# Fitting a minibinder to a helix and strand of an aldolase/citrate lyase family protein

A surface made of alanine, proline and aliphatic side chains offers a binder little charge to pair with. Recognition must rest on nonpolar shape and backbone hydrogen bonds. That is the problem at this site on an aldolase/citrate lyase family protein from Gammaproteobacteria, where a helix runs beside a β-strand.

Target sequence: MPGSDPRLLVKARTLPTDVVMIDLEDGVAPETRAATREAVARAVSEGGFGPREVVVRINALDTPYGADDLAAIAPAGPDAIVVP

Starting binder, 93 residues: SNKRNEMTIIFELKENGGFDVTIKVRKVDKDSAPIFVPFVKEIIELAKKNDPDEFIEKARELFKEWEEKYGIDASIEYDEEKNIIEIELEKRQ

Computed backbone of the complex, before any changes:
Amino acid sequence: MPGSDPRLLVKARTLPTDVVMIDLEDGVAPETRAATREAVARAVSEGGFGPREVVVRINALDTPYGADDLAAIAPAGPDAIVVP
Amino acid sequence: SNKRNEMTIIFELKENGGFDVTIKVRKVDKDSAPIFVPFVKEIIELAKKNDPDEFIEKARELFKEWEEKYGIDASIEYDEEKNIIEIELEKRQ
């Protein structure tokens, strides 16, 4: 799911799924990626996903966004980070 | 806490010659996360340039430099059964 949509971030906490994948790249306009990173980091750190595995896909490390994505998302505590 | 900041980089090798990259973190705080980023970048770039056997050899040479110059403990292990290369990074105090 794209991490830029706050309604989907809320809805993900109630979905009947074992894994929630939050995407900072696909479905996220480039100009919104920094704000999306911060909102997703906050959502993940706040928790509420229950037994679900929380996975965040960041932007590639060779883009203007990827290093900042990794630095912000890692301390937020997802179960895994996918690096394209 | 006695826990140390640690990142695990997992390369799942594909039969077509590529790989998928997943990172798992253990108690990495906001101050430590930026420190790991350039090392993660360099490892992934090294993996892109080399086949798995050569990547492992070159990574071990690189890790000796990191330990000596930057205080980063790094290790690499190949799980042949799962076809996974795992790299663990840990920041020394």
């Amino acid at each position: 799911m794209p991490g830029s949509d706050p309604r989907l971030l809320v809805k993900a906490r109630t979905l009947p799924t074992d894994v929630v994948m939050i995407d900072l790249e696909d479905g996220v306009a480039p100009e919104t990626r920094a704000a999306t990173r911060e909102a997703v980091a906050r959502a993940v750190s706040e928790g509420g996903f229950g037994p679900r595995e929380v996975v965040v896909r960041i932007n590639a490390l060779d883009t203007p966004y990827g290093a900042d994505d990794l630095a912000a998302i890692a301390p937020a505590g997802p179960d895994a980070i996918v690096v394209p | 806490s006695n826990k140390r900041n640690e990142m695990t980089i997992i390369f799942e090798l594909k039969e077509n010659g590529g790989f998928d990259v997943t990172i798992k973190v253990r108690k990495v705080d906001k101050d430590s996360a930026p420190i790991f980023v350039p090392f993660v970048k360099e490892i992934i770039e090294l993996a892109k340039k080399n086949d798995p056997d050569e990547f492992i050899e070159k990574a071990r040479e690189l890790f000796k430099e990191w330990e000596e110059k930057y205080g980063i403990d790094a290790s690499i292990e190949y799980d042949e059964e799962k076809n996974i290369i795992e790299i663990e990074l840990e920041k020394r105090q």

All structures and outcomes here come from computation, not from binding measurements. Each variant is compared with the parent sequence, the best design up to that point. Residues belong to the binder unless marked as the target's.

## The paired strands and the helix beside them

The variant I23W+P34D+V37W alters the binder's second strand and first helix. I23 lies against target L70 and V83 and hydrogen-bonds to target I81, backbone to backbone. In the helix, P34 grazes target A71, while V37 covers target A67, L70 and A71. The modelled interface deteriorates sharply. No reliable pose emerges, plausibly because two tryptophans cannot fit around target L70.

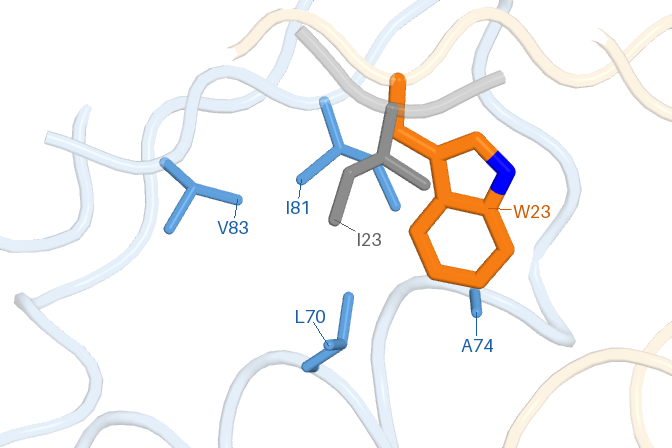
I23W near target L70, A74, I81 and V83, with the old side chain in gray, the new in orange and target residues in blue. Throughout, dashed lines are the polar contacts of just the one model drawn; the text follows the consensus of the predictions, so the two can differ.

M7L+I23V+V25P changes I23 again, along with M7, a first-strand residue that brushes target L70 and A74, and V25, which rests on target A74. Predicted affinity rises, and this becomes the parent sequence. L7 has no stable contact and V23 keeps only the backbone bond, but P25 reaches target A74, P78 and I81, and loop residue V28 gains target A74 and P75. Proline's compact ring may seat the strand's end, though its contribution is not isolated.

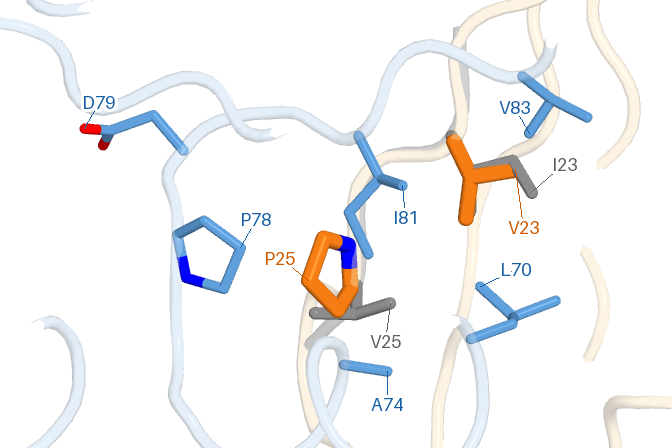
I23V and V25P with target L70, A74, P78, D79, I81 and V83.

In V28I+I44A, the residues replaced are V28, on target A74 and P75, and helix residue I44, on target V83. The variant ranks worse. I28 holds only target A74 and A44 has no lasting contact, so lost nonpolar packing is the likely cost.

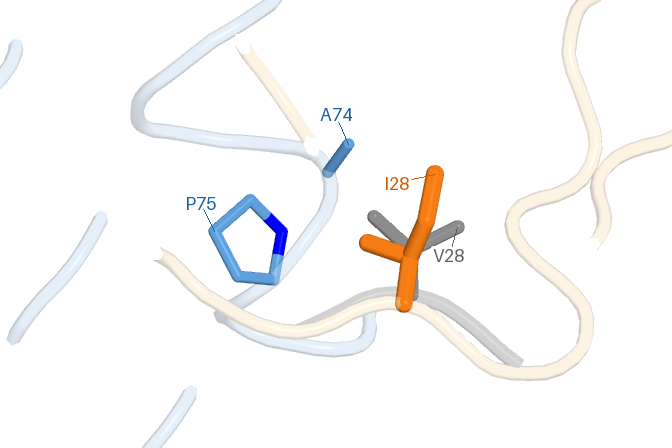
V28I beside target A74 and P75.

T22F+A33L+V37M enlarges three side chains. Strand residue T22 skims target A80 and I81, helix residue A33 meets target A71 and P75, and V37 spans target A67, L70 and A71. This is a much poorer predicted binder. F22 finds target V82 and L33 adds target A74, yet M37 loses target A71, V28 loses target P75 and V40 loses target L70. Added bulk may push the helices out of register.

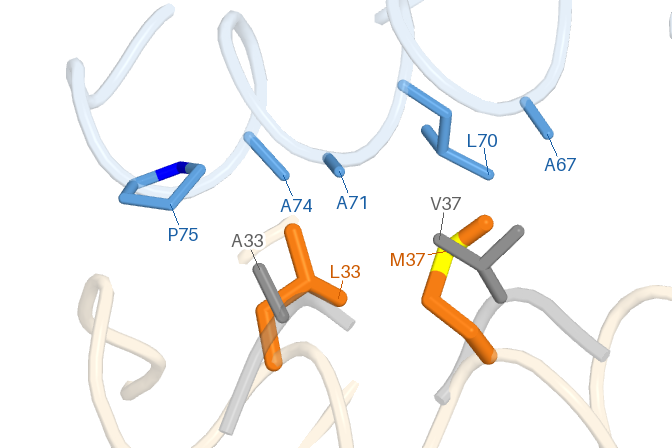
A33L and V37M facing target A67, L70, A71, A74 and P75.

P25N+V37Y+K41R replaces the proline on target A74, P78 and I81, the valine on the target helix, and K41, which leans on target L61. Predicted affinity falls steeply. The binder cannot be placed reliably, perhaps because asparagine is too polar for its patch and tyrosine too large.

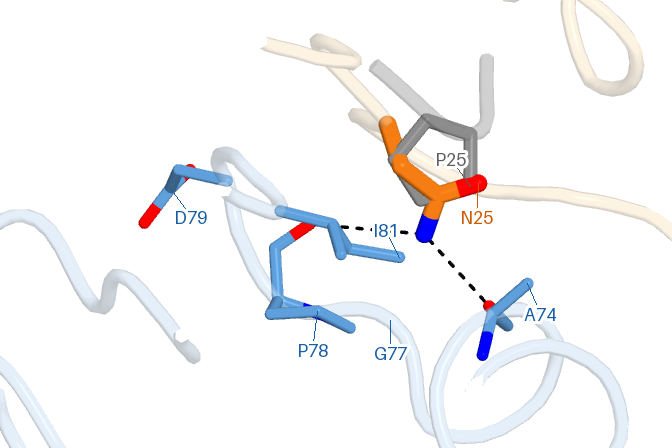
P25N among target A74, G77, P78, D79 and I81.

## The binder's loop and the end of the target helix

V21A+V28L+K48E involves V21, which both packs against target V83 and bonds to its backbone, V28 on target A74 and P75, and K48, just touching target D62. It ranks far worse. A21 keeps only the hydrogen bond, L28 merely brushes its partners and E48 makes no steady contact. Strand pairing seems insufficient without the packing around it.

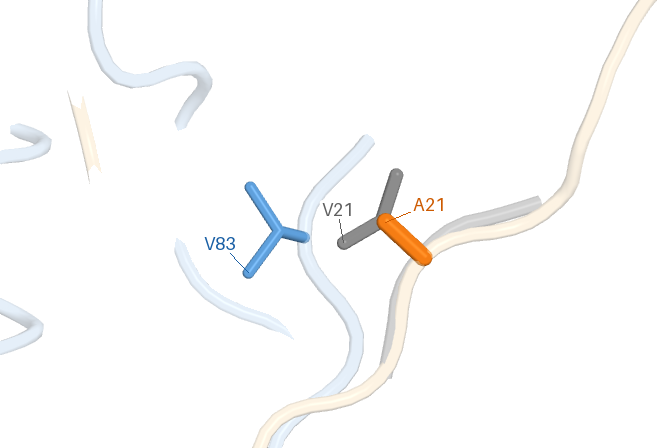
V21A opposite target V83.

D29L+A33V changes loop residue D29, marginally in contact with target P75, and A33, on target A71 and P75. The modelled interface deteriorates. L29 finds no stable partner. V33 adds target A74 and strand residue K24 gains target A80, but V28 loses both its contacts, suggesting that the larger residue at 33 displaces the loop.

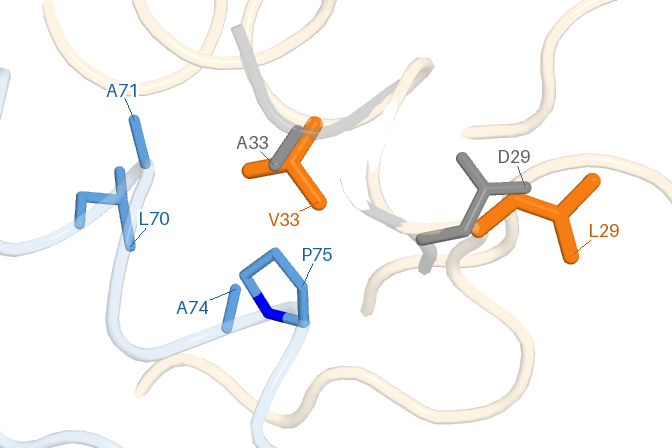
A33V and D29L near target L70, A71, A74 and P75.

V28E+A33L+P34I replaces three residues facing target A71, A74 and P75, of which P34 has only a faint contact. The combination is predicted to weaken binding greatly. E28 disengages, L33 holds only target A74, and I34 grazes target A71 and P75. A carboxylate probably gains nothing on this nonpolar patch.

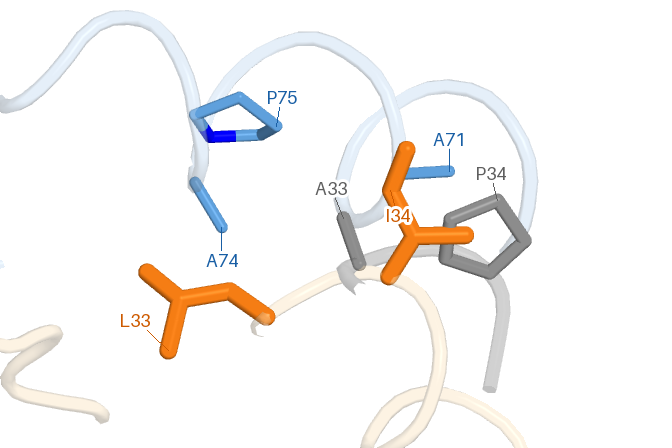
A33L and P34I with target A71, A74 and P75.

P25L+K30A exchanges the proline on target A74, P78 and I81 and shortens K30, a helix residue lying against target P75. The result is a far poorer predicted binder. With no dependable pose, contacts cannot explain it, although leucine lacks proline's backbone constraint.

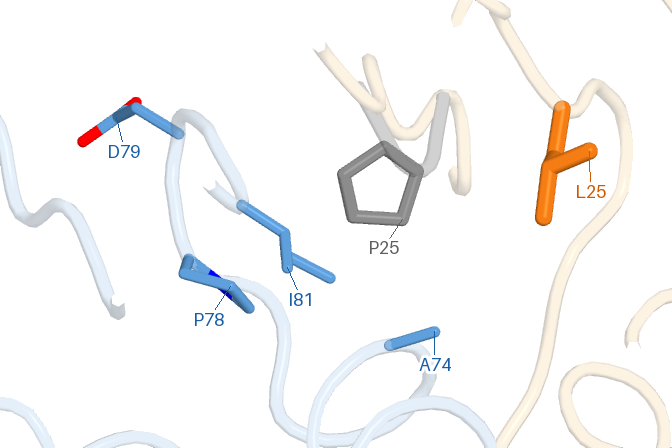
P25L near target A74, P78, D79 and I81, with the variant superposed on the earlier design's pose.

V28S+D29S puts serines at both loop positions, where V28 covers target A74 and P75 and D29 skims target P75. Predicted affinity falls. Neither serine makes steady contact. A33 shifts from target A71 to target A74 and P34 gains target P75, apparently without making up for the valine.

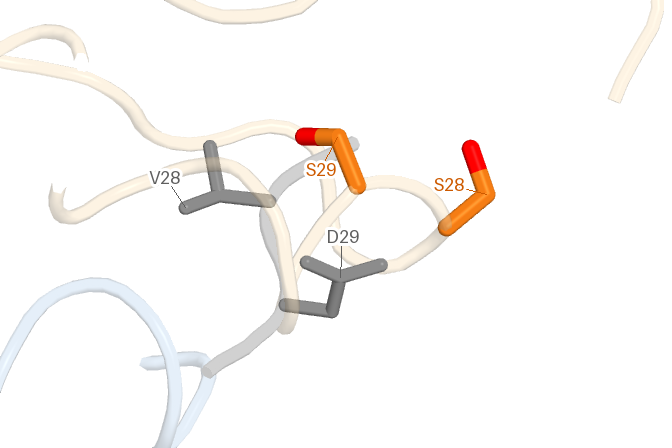
V28S and D29S, with the old binder superposed on the new pose and no target residue near enough to draw.

## The binder's helix and its neighbouring strand

K30F+A33K+K41P alters three helix residues: K30 on target P75, A33 on target A71 and P75, and K41 on target L61. The modelled interface deteriorates badly. F30 and K33 make no lasting contact, P41 meets target L70, and V28 and V37 each lose a partner. A mid-helix proline may distort the backbone, and lysine may crowd position 33.

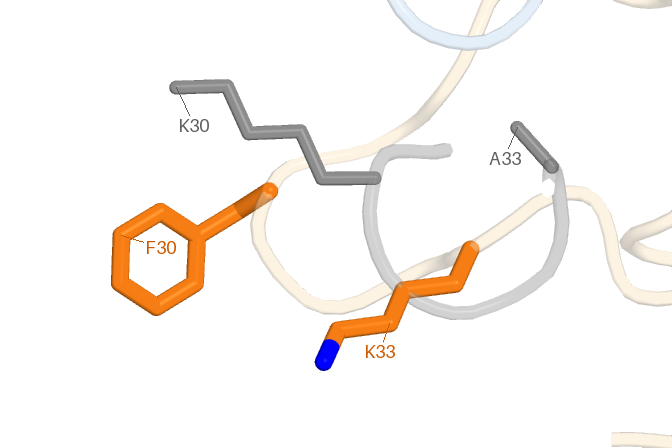
K30F and A33K, with the old binder laid over the new pose and no target residue within drawing range.

In K24R+V37F+K48H, the two lysines start with only light contacts, to target D79 and D62 respectively, while V37 sits on target A67, L70 and A71. This variant ranks much worse. R24 forms a salt bridge with target E53 and a hydrogen bond to the backbone of target D79, and H48 disengages. F37 trades target A71 for target L61. Every larger residue tried at 37 so far accompanies a large decline, which suggests limited room.

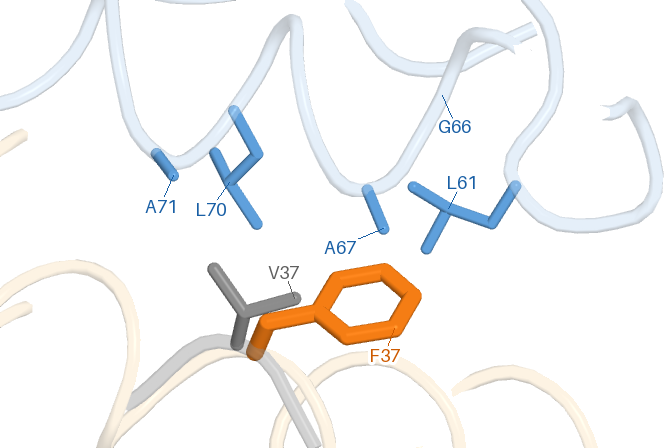
V37F with target L61, G66, A67, L70 and A71.

V28A+D29F+I44V changes V28 on target A74 and P75, D29 at the edge of target P75, and I44 on target V83. It is predicted to weaken binding. Neither new loop residue holds the target, V44 moves to target L61, and P25 loses target P78. Alanine is probably too short to anchor the loop.

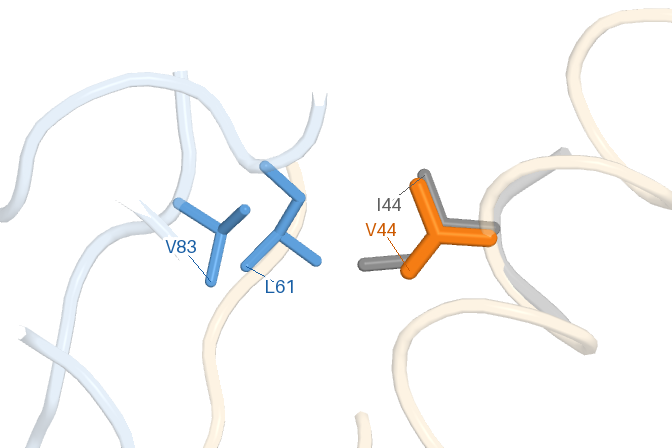
I44V near target L61 and V83.

## The target's loops on either side of its helix

K24A+V28F+K41D replaces K24, which brushes target D79, V28 on target A74 and P75, and K41 on target L61. Predicted affinity falls a long way. All three new residues keep their predecessors' partners, so the contacts do not explain the decline.

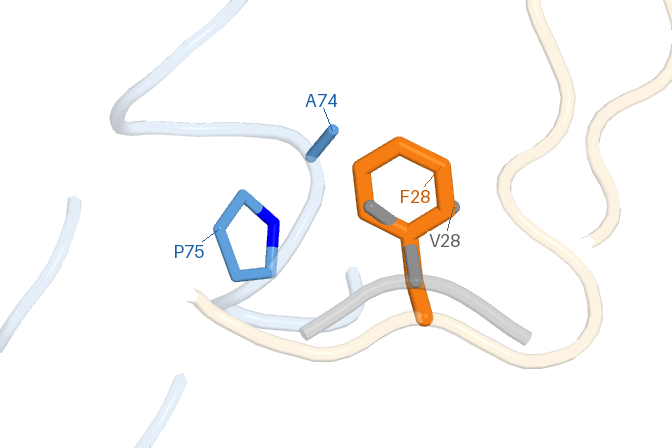
V28F against target A74 and P75.

P25F+K41S removes the proline from target A74, P78 and I81 and the lysine from target L61. The variant is a considerably poorer predicted binder. F25 gains a backbone hydrogen bond with target D79 but loses target P78, V28 loses both partners, and S41 only skims target L61 and L70. The aromatic ring may pry the loop away.

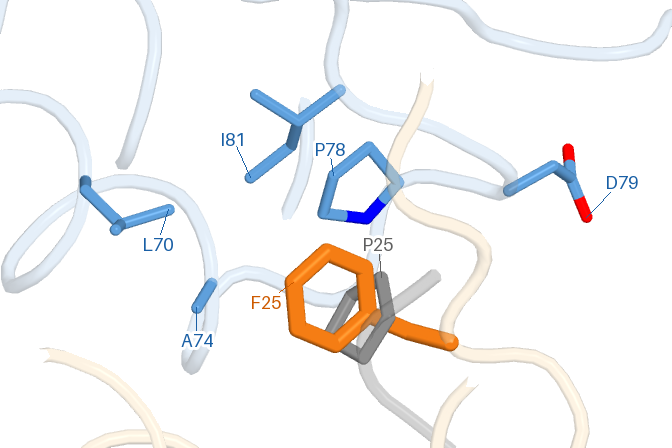
P25F among target L70, A74, P78, D79 and I81.

P25T+D29F changes the same proline, along with D29 and its slight contact with target P75. It ranks worse. T25 touches target A74 and hydrogen-bonds to its backbone but gives up target P78 and I81, while F29 stays marginal. The new bond seemingly cannot replace proline's wider packing.

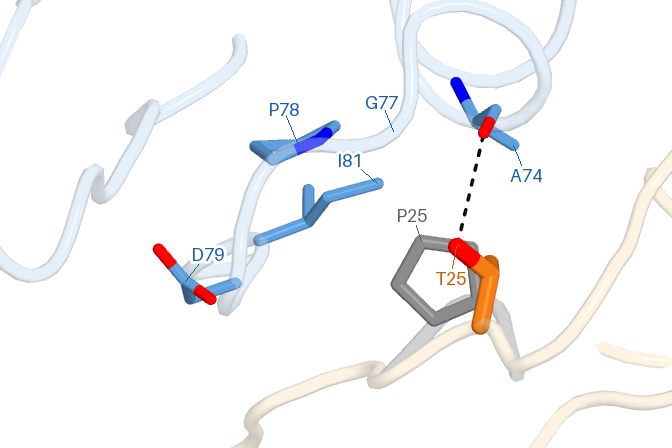
P25T with target A74, G77, P78, D79 and I81.

## The facing helices and the strand edge

T22V+A33G alters T22, lightly touching target A80 and I81, and A33, on target A71 and P75. The modelled interface improves, and the variant becomes the parent sequence. V22 and G33 only graze those same partners, while P34 settles onto target A71 and K30 leaves target P75. Removing a methyl group may let the helices nest better, consistent with the declines whenever 33 is enlarged. Valine's preference for strands could also contribute.

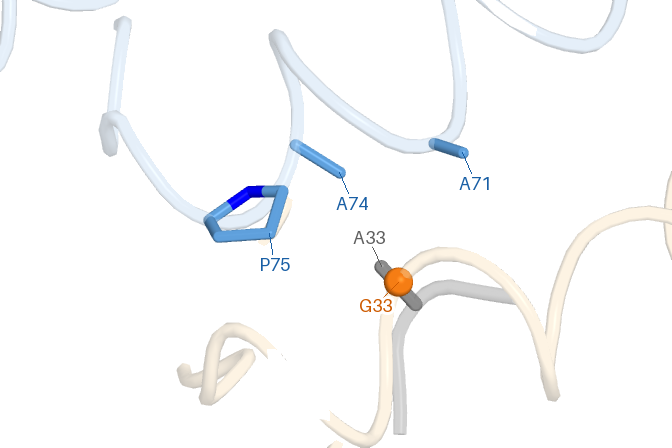
A33G facing target A71, A74 and P75.

D29K+I44V changes two peripheral residues: D29 brushes target P75, and I44 now only skims target L61 and V83. Predicted affinity falls. K29 has no stable contact and V44 grazes only target L61. Such small contact changes leave the cause unclear.

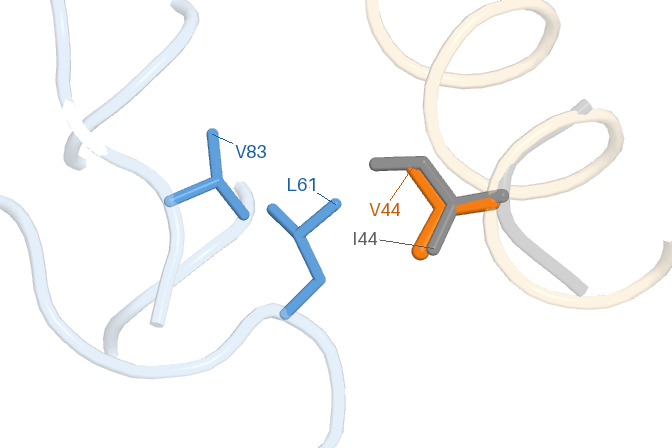
I44V beside target L61 and V83.

## What this target wants

The best design carries M7L+I23V+V25P and T22V+A33G. It ranks far better than the start, and its interface is predicted with confidence.

Final sequence: SNKRNELTIIFELKENGGFDVVVKPRKVDKDSGPIFVPFVKEIIELAKKNDPDEFIEKARELFKEWEEKYGIDASIEYDEEKNIIEIELEKRQ

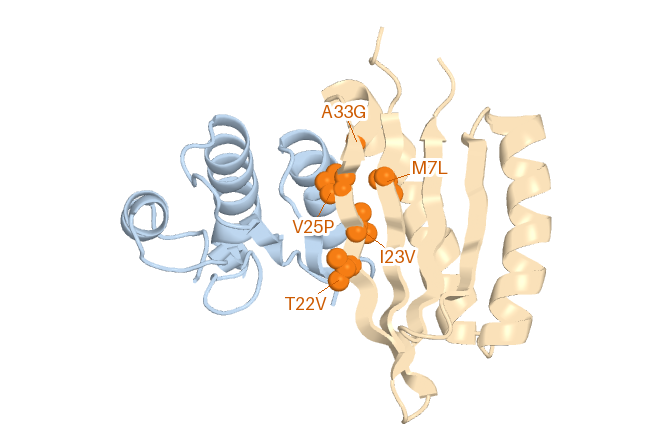
The whole final complex, with the target pale blue, the binder pale orange and side chains that differ from the start as orange spheres.

The predictions favor a paired strand backed by compact nonpolar side chains. V21 and V23 bond to the backbones of target V83 and I81, with V21 also packing against target V83 and K24 against target A80. Proline at 25 bridges target A74, P78 and I81, and valine at 28 covers target A74 and P75.

Along the binder's helix, they favor glycine at 33, with P34 on target A71, V37 on target A67, L70 and A71, and V40 on target L70. Lysine at 41 meets target L61, probably through its aliphatic stem.

The models argue against bulk at 33 or 37, shortening 21 or 44, and any tested alternative to P25, V28, D29 or K41. Because every variant combines replacements, these preferences are inferred from patterns. Here an added hydrogen bond or salt bridge does not rescue a variant whose nonpolar fit is disturbed.